# Designing a minibinder against barstar

An arginine sits in a loop on the target's surface, offering a long stem for nonpolar contact and a positively charged tip for hydrogen bonds and salt bridges. The target is barstar (barnase inhibitor) from Actinomycetes, possibly a single domain of it, and the binder has 79 residues. All structures and binding effects here are model predictions, so experiments could show something different.

Target sequence: MLPVMAKTLLRRRDGTFGALDETARTRRGEYVEGAIVLTVWGVEVLDTTLWDDVDHLWGYLADIVEDLVDGKDGGTYFPDQPVELSFRNIPREHVVVSVRAGEEKRTAAAPKDALLDALRTAGNEFFDWLDHVAPVDSGRERAKLNHRR

Starting binder sequence: DDEFVRVLRKMEDALEEFLEENDIDVSVEDLELGILGPRDGEVDGFPYRYQAKFEGEVDGEEREFALRMDENDNIRIRA

Co-folded model of the target and the binder:
Amino acid sequence: MLPVMAKTLLRRRDGTFGALDETARTRRGEYVEGAIVLTVWGVEVLDTTLWDDVDHLWGYLADIVEDLVDGKDGGTYFPDQPVELSFRNIPREHVVVSVRAGEEKRTAAAPKDALLDALRTAGNEFFDWLDHVAPVDSGRERAKLNHRR
Amino acid sequence: DDEFVRVLRKMEDALEEFLEENDIDVSVEDLELGILGPRDGEVDGFPYRYQAKFEGEVDGEEREFALRMDENDNIRIRA
């Protein structure tokens, strides 16, 4: 079992979720609705119930990856809802991942390198897809995701 | 929020004592921490709130130490 797994799902018109594929198109002038599923040791700290504008959320996560690599804590609110996602460094090269949504709070501690690897893999996959289905350049976001010391 | 750090330190202290009592030739600082987190569960009648797993090489063999802590900070270790 990998310590950390991340993947992006797209929200379909009927409210179900599906994989990133070329049959899903980004409409002009619209955000990309979906969910980032983040699992730490089999616990889903993020799941499809917390869907949002994942194109913006991945942008925020790229900033967080850059911060974590630089030894800082990271965090953000979701683009379109009062959900707080935070990443706090702790000893033993671990990061505490916390998600607060209303009265619900989910938290888990992840090996830092595994967390960074999972976020980089899922984030680069998302931006590769986004650049394919929308004629945009995500190079700045990819540079942050792939930032190394 | 210091709860994870508090739990981690108690787990490390308990593991250090366990290693010494059982003459296992490795330092806790040389083991890698794998799982660390809140996990409600029960094993052999022991209800726990946190679990941790440390692993590393001891005398050429891979070793794994699983720790579980209850709500009163009692810790059980399986090696």

That arginine is the target's Arg92. At the start, it forms a salt bridge with the binder's Glu12, hydrogen bonds to the backbone of binder Val28 and Leu31, and lies against binder Leu8 and Leu33. The binder's first helix also covers target Ile90, Pro91, Val96 and Thr107 to Ala109, while its first strand runs past target Trp41 and His94.

Each trial mutates the binder and compares the variant with the best design so far.

## Trial 1: F4Y

Phe4, in the binder's first helix, rests on the target's Val96, Thr107, Ala108 and Ala109. Predicted binding after F4Y is stronger, and the mutation is carried forward.

Tyr4 keeps those contacts and adds a hydrogen bond to Thr107. The likely lesson is that a mostly nonpolar patch with a polar member suits a ring bearing a hydroxyl.

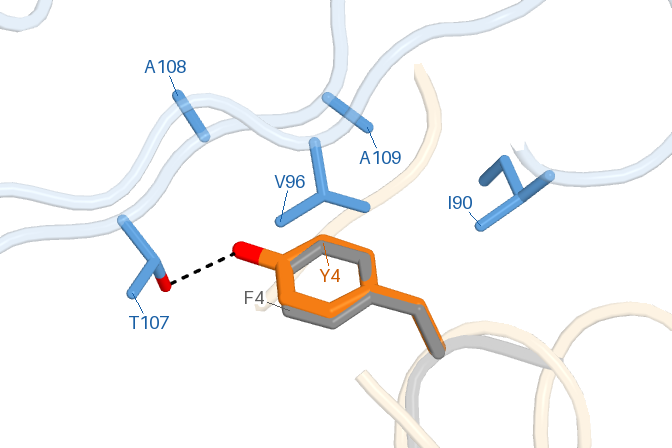
F4Y is shown with target Ile90, Val96, Thr107, Ala108 and Ala109, with the old side chain gray, the new one orange and target residues blue. In every panel, a dashed line is a polar contact in that particular model; the text counts only contacts that most of the models share.

## Trial 2: G34L

Gly34, in the binder's first strand, makes a backbone hydrogen bond to the target's His94. Of the best design so far and the G34L variant, the former is predicted to bind better, so glycine stays.

Leu34 loses that bond and only grazes target Trp41, His94 and Pro111. A side chain here may keep the strand from settling against the target.

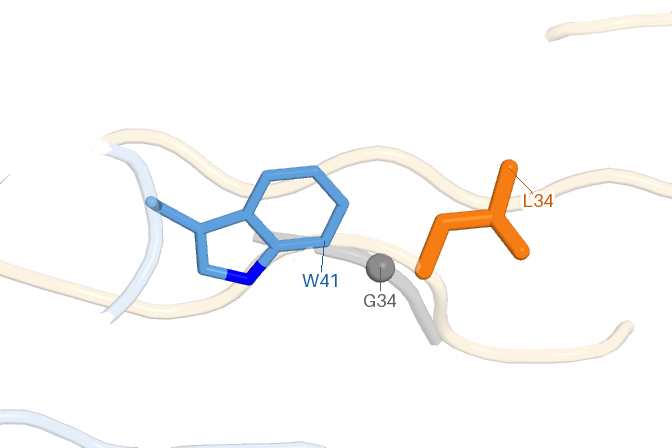
G34L is shown beside target Trp41.

## Trial 3: D1I

Asp1, at the binder's N-terminus, lies against the target's Arg88 and forms a salt bridge with it. If D1I is made, the binder is expected to bind worse, and the mutation is dropped.

Ile1 finds no lasting partner, and binder Leu8 loses contact with target Pro91. Removing a negative charge near an arginine is a plausible cause.

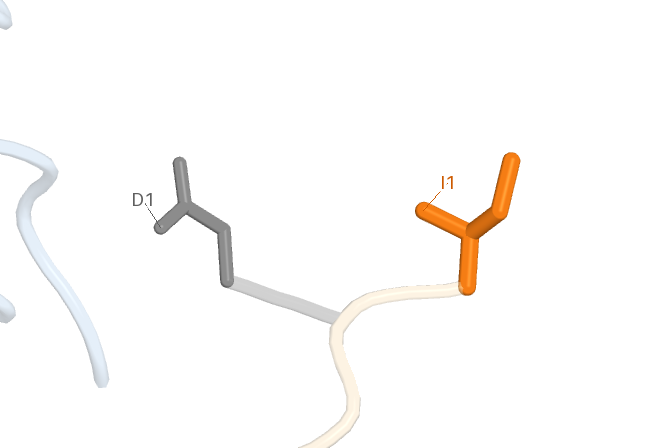
D1I is shown with the old binder laid onto the new pose and no target residue close enough to draw.

## Trial 4: V5L

Val5, in the binder's first helix, sits against the target's Ile90. Computed binding after V5L is much weaker, so valine stays.

Leu5 touches target Pro91 instead of Ile90. Both side chains are hydrophobic, which points to shape: the longer leucine probably cannot fit where valine does.

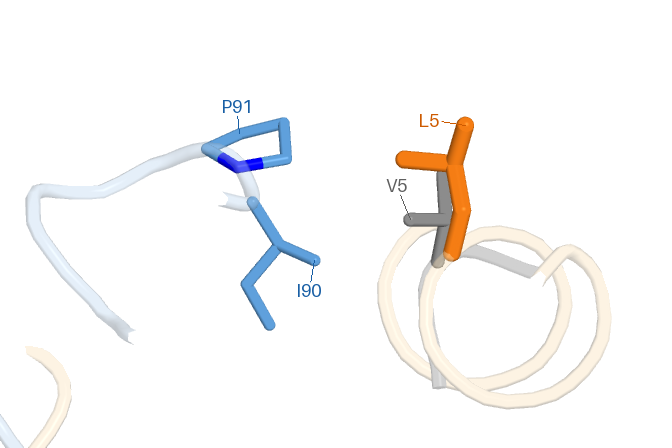
V5L is shown with target Ile90 and Pro91.

## Trial 5: L8F

The binder's Leu8, on the same helix, contacts the target's Pro91 and Arg92. Between the best design so far and the L8F variant, the prediction strongly favors the former, and leucine stays.

The variant cannot be placed reliably on the target, so its contacts are unknown. A rigid ring may fit poorly in the space leucine fills against this loop.

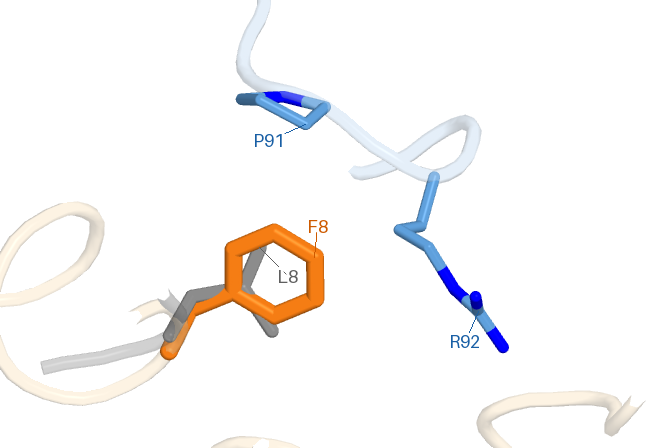
L8F is shown with target Pro91 and Arg92.

## Trial 6: Y4T

The binder's Tyr4 covers target Val96 and Thr107 to Ala109, and hydrogen bonds to Thr107. With Y4T, the binder is predicted to bind worse, so tyrosine stays.

Thr4 reaches only Val96. Elsewhere, binder Glu12 gains close contact with target Arg92, while Leu8 loses target Pro91. Threonine has a hydroxyl too, but apparently lacks the reach to use it or to cover the patch.

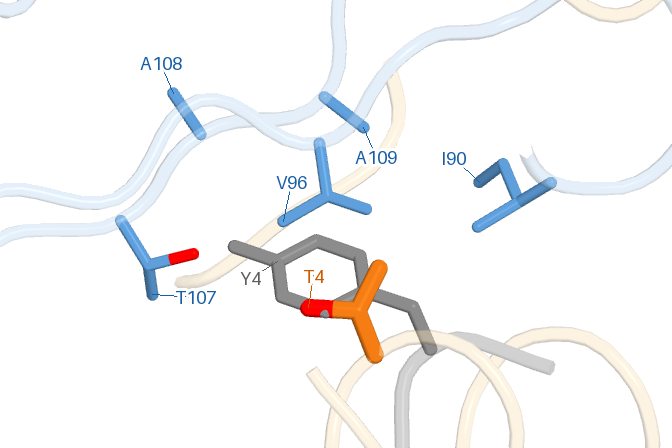
Y4T is shown with target Ile90, Val96, Thr107, Ala108 and Ala109.

## Trial 7: L8I and F54A

The binder's Leu8 touches target Pro91 and Arg92, and Phe54, in its third strand, also leans on Arg92. Modelled binding after L8I and F54A is much weaker, and neither is kept.

No dependable arrangement of the complex emerges. Isoleucine branches closer to the helix backbone and alanine removes a whole ring, so either could disturb the surface around Arg92. Their effects cannot be separated.

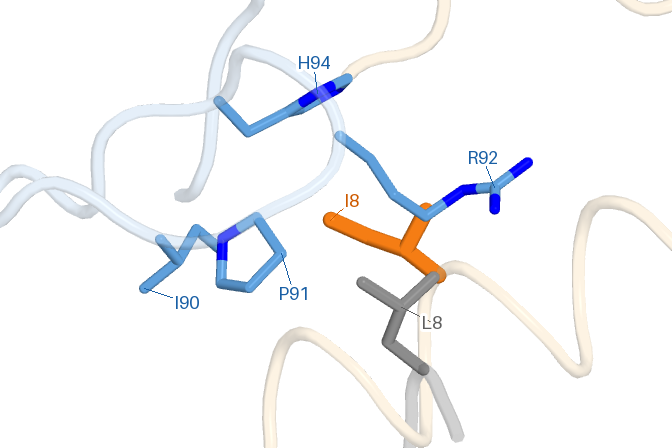
L8I is shown with target Ile90, Pro91, Arg92 and His94.

## Trial 8: E29F

Glu29, in a binder loop, only brushes the target's Arg92. Of the best design so far and the E29F variant, the better predicted binder is the former, so glutamate stays.

Phe29 brushes Arg92 just as lightly, so contacts do not explain the loss. An acidic residue may help by attracting the arginine from a distance.

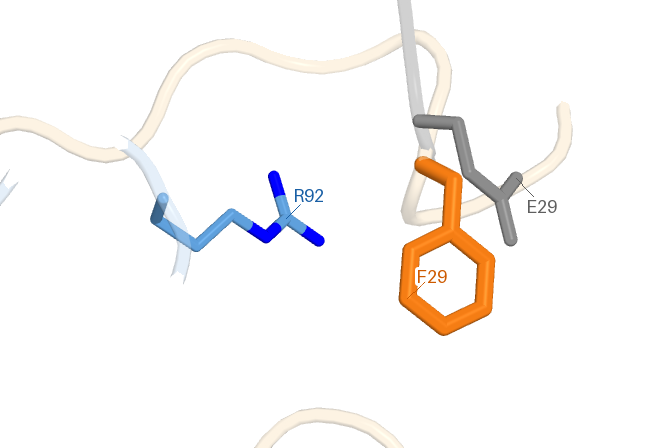
E29F is shown beside target Arg92.

## Trial 9: Q51I

Gln51, in the binder's third strand, has no persistent contact with the target. If Q51I is made, the binder is predicted to bind far better, and the mutation is carried forward with F4Y.

Ile51 has no persistent contact either, so the interface offers no explanation. Isoleucine favors strands and may steady the binder's own sheet, though that is conjecture.

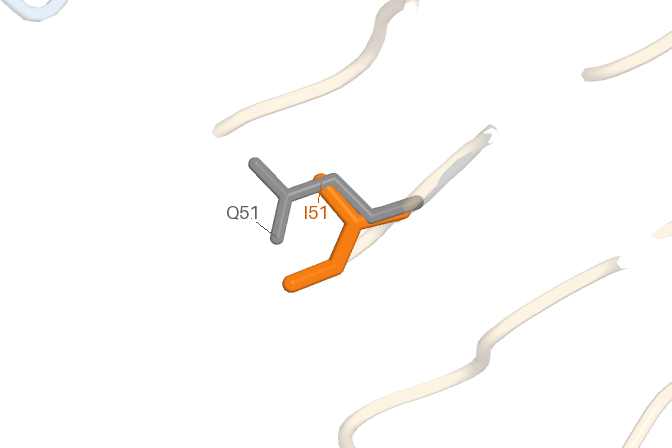
Q51I is shown with no target residue close enough to draw.

## Trial 10: D1E and Y4H

In the current model, the binder's Asp1 has no regular partner. Tyr4 covers its usual target patch, hydrogen bonding to Thr107 and to the backbone of Thr107 and Ala108. Predicted binding after D1E and Y4H is weaker, and both are dropped.

Glu1 is also unengaged, and His4 touches only Val96 and Ala109, without those hydrogen bonds. Binder Arg39 gains a bond to the backbone of target Trp41. The smaller ring is the likelier cause, but neither mutation is tested alone.

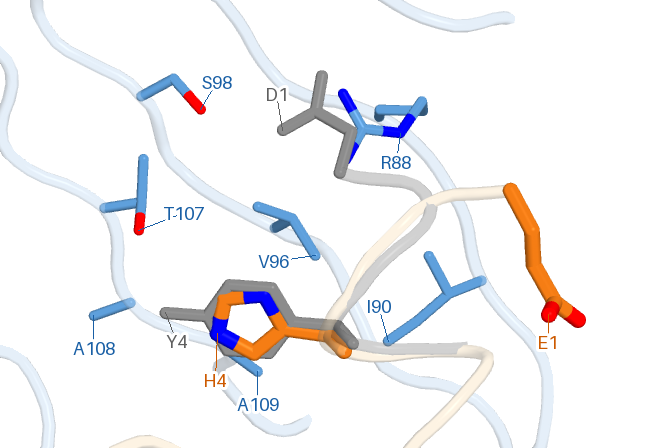
Y4H and D1E are shown with target residues including Arg88, Val96, Thr107, Ala108 and Ala109.

## Trial 11: G34D and R39K

The binder's Gly34 bonds through its backbone to target His94, while Arg39, in a loop, makes no consistent contact. Between the best design so far and this double variant, the former is the far better predicted binder, so neither is kept.

The backbone of Asp34 bonds to target Trp41 instead, Lys39 stays unengaged, and binder Phe54 loses target Arg92. As with Leu34, the His94 bond disappears, which casts suspicion on G34D without clearing R39K.

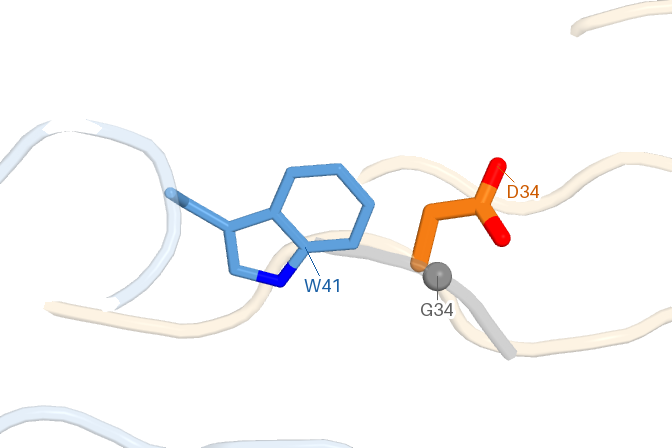
G34D is shown beside target Trp41.

## Trial 12: L33P and F54M

Leu33, in the binder's first strand, lies against target Arg92 and His94, and binder Phe54 also meets Arg92. With L33P and F54M, the binder is expected to bind far worse, and both are discarded.

The model finds no trustworthy placement. Proline tends to break strands, and methionine replaces a flat ring with a flexible chain, so either could be responsible.

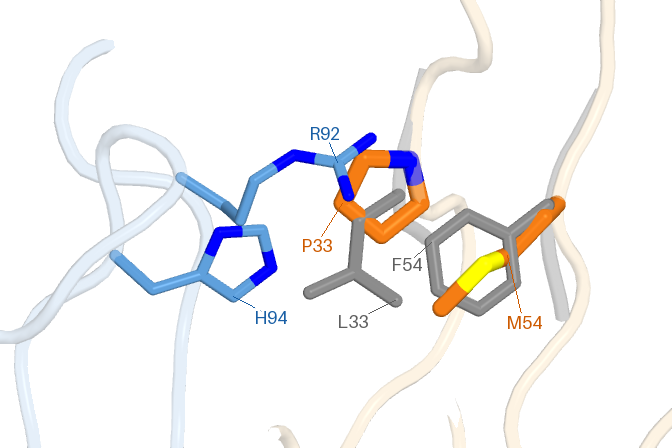
L33P and F54M are shown with target Arg92 and His94.

## Trial 13: L31P

Leu31, in a binder loop, hydrogen bonds through its backbone to the target's Arg92. Computed binding after L31P is much weaker, so leucine stays.

The variant's position on the target is uncertain. Proline restricts the backbone and may bend the loop out of the shape that receives Arg92. A contact made by the backbone can still depend on the side chain.

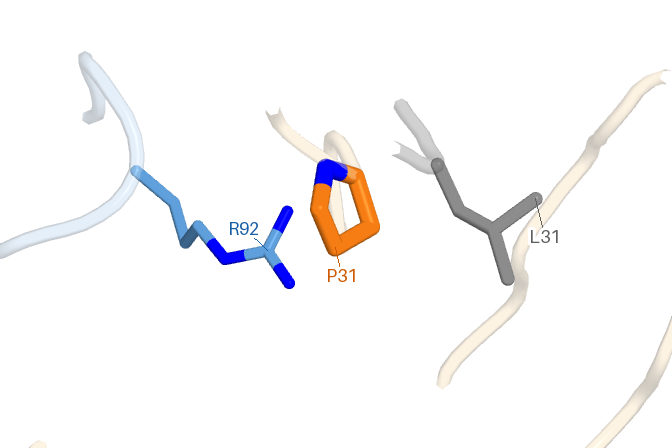
L31P is shown beside target Arg92, with the variant laid onto the earlier design's pose.

## Trial 14: E12D and G37Q

The binder's Glu12 forms a salt bridge with target Arg92, while Gly37, in the first strand, has no lasting contact. Of the best design so far and this double variant, the better predicted binder is the variant. Both mutations are carried forward, joining F4Y and Q51I.

Asp12 keeps the salt bridge with a shorter side chain, and Gln37 adds a hydrogen bond to the backbone of target Trp41. The new bond, a less mobile salt bridge, or both could account for the gain.

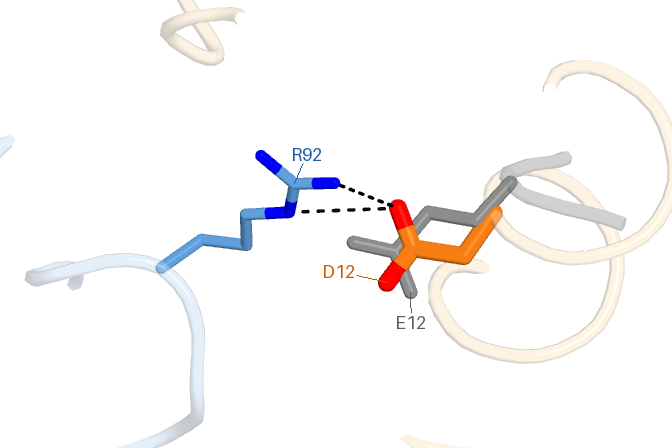
E12D is shown beside target Arg92.

## Trial 15: G34L

The binder's Gly34 still bonds to target His94, now with Gln37 farther along the strand. If G34L is made in this setting, the binder is predicted to bind far worse, and glycine stays.

The backbone of Leu34 bonds to target Trp41 instead, and Gln37 loses its own bond to that residue. Binder Asp1 gains a backbone hydrogen bond to target Arg88. The added side chain probably displaces the strand.

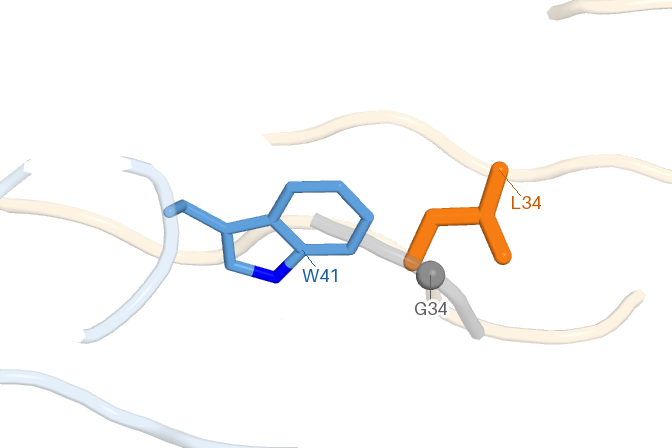
G34L is shown next to target Trp41.

## Trial 16: R39V

The binder's Arg39 sits in a loop with no regular target partner. Modelled binding after R39V is about the same, and the mutation is not adopted.

Val39 has no partner either, although binder Leu36 gains contact with target Ala109. Losing both length and charge makes little difference, which suggests a tolerant position.

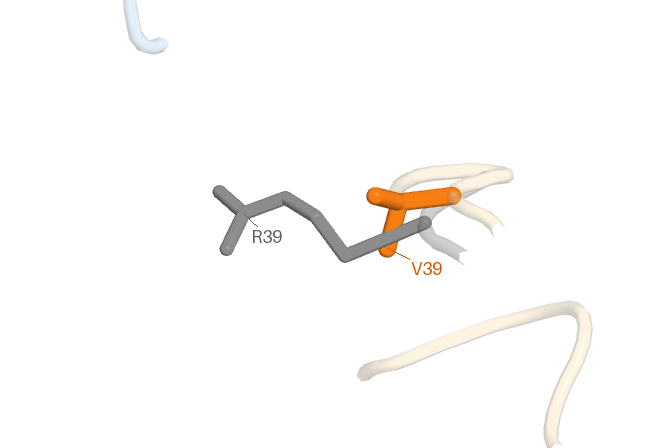
R39V is shown with no target residue near enough to draw.

## Trial 17: E29I

The binder's Glu29 has only glancing contact with target Arg92. Between the best design so far and the E29I variant, the prediction strongly favors the former, so glutamate stays.

No reliable complex is obtained, and so slight a contact cannot explain it. Isoleucine and phenylalanine both put a hydrophobic group in place of a charge, which may weaken attraction to Arg92 or unsettle the loop whose backbone holds it.

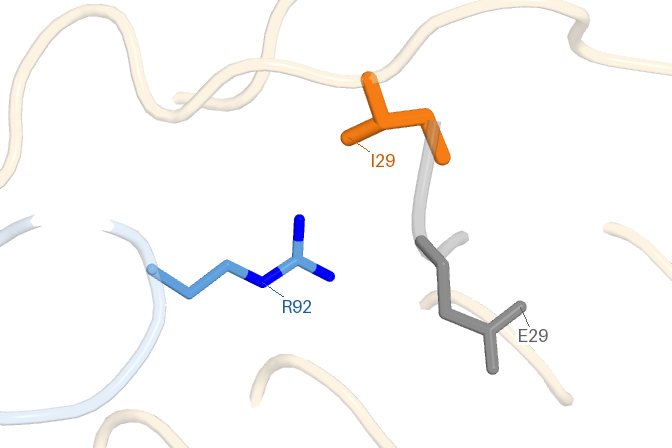
E29I is shown beside target Arg92, with the variant laid onto the earlier design's pose.

## Trial 18: D2E and L33Y

Asp2, near the binder's N-terminus, contacts target Arg88 and forms a salt bridge with it. Binder Leu33 rests against target Arg92 and His94. With D2E and L33Y, the binder is expected to bind far worse, and neither is kept.

The variant has no convincing position on the target. D2E preserves the charge, so crowding by the tyrosine seems the likelier cause, but this trial cannot isolate it.

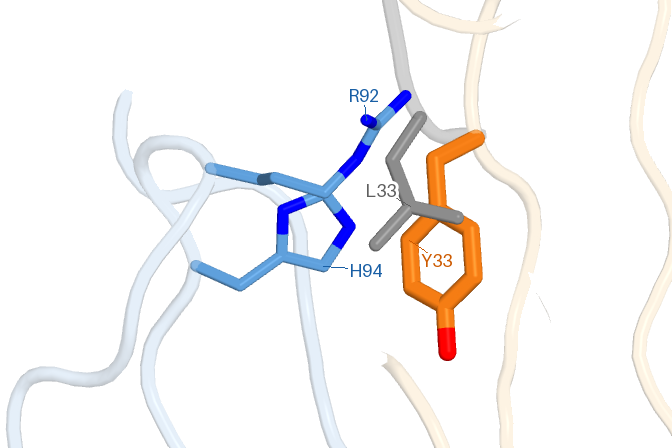
L33Y is shown with target Arg92 and His94.

## Trial 19: G34L and A66V

The binder's Gly34 makes its backbone bond to target His94, while Ala66, in the fourth strand, has no sustained contact. Predicted binding after G34L and A66V is much weaker, and both are dropped.

Leu34 again bonds to target Trp41 through its backbone, and Gln37 loses its bond there. Val66 stays off the interface, and binder Leu36 gains target Ala109. G34L alone gives a large predicted loss in this design, so it probably suffices to explain the result.

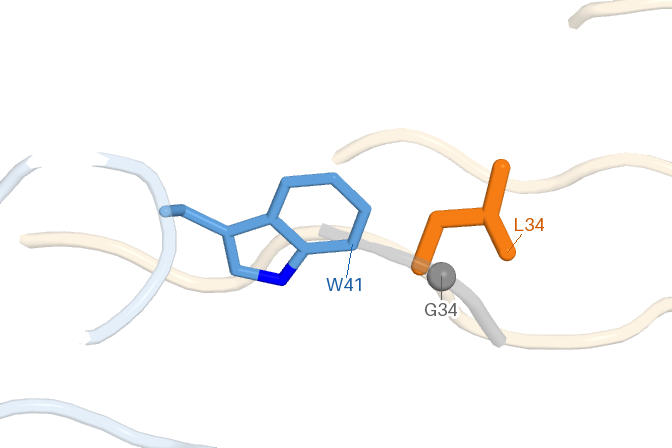
G34L is shown alongside target Trp41.

## The resulting design

The best design overall comes from trial 14 and carries F4Y, E12D, G37Q and Q51I. It is predicted to bind far better than the starting design, and its interface is modelled with confidence.

Final binder sequence: DDEYVRVLRKMDDALEEFLEENDIDVSVEDLELGILQPRDGEVDGFPYRYIAKFEGEVDGEEREFALRMDENDNIRIRA

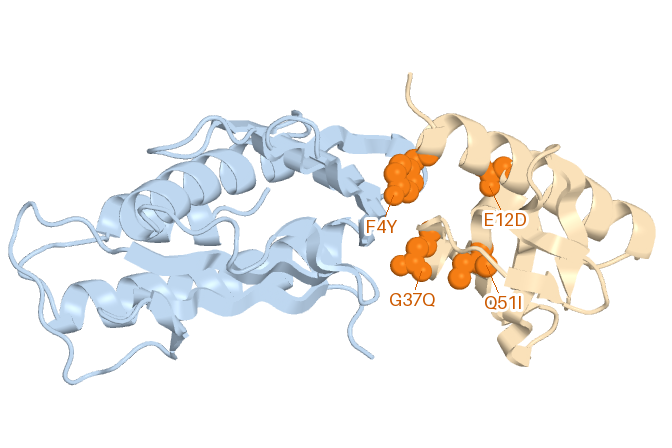
The whole final complex is shown with the target pale blue, the binder pale orange and the side chains that differ from the start as orange spheres.

## What this target wants from a binder

The predictions favor enclosing the target's Arg92. The binder does this with an acid at position 12, backbone hydrogen bonds from Val28 and Leu31, and nonpolar contact from Leu8, Leu33 and Phe54. Nearby, Glu29 is preferred to either hydrophobic replacement tried.

Along the binder's first helix, the predictions favor tyrosine at position 4, large enough to cover target Val96 and Thr107 to Ala109 while hydrogen bonding to Thr107. Position 5 suits a compact valine against target Ile90, and an acidic N-terminus complements target Arg88.

In the first strand, they favor glycine at position 34, whose backbone bonds to target His94, with Ile35 and Gln37 engaging target Trp41. Gln37 is supported only together with Asp12. Away from the interface, isoleucine at position 51 gives a large predicted gain that contacts do not explain.

The changes to avoid, according to the predictions, are a smaller residue at position 4, extra bulk at 5 or 8, a side chain at 34 and proline at 31. Replacing Leu33 or Phe54 also looks risky, although each is changed only alongside another mutation.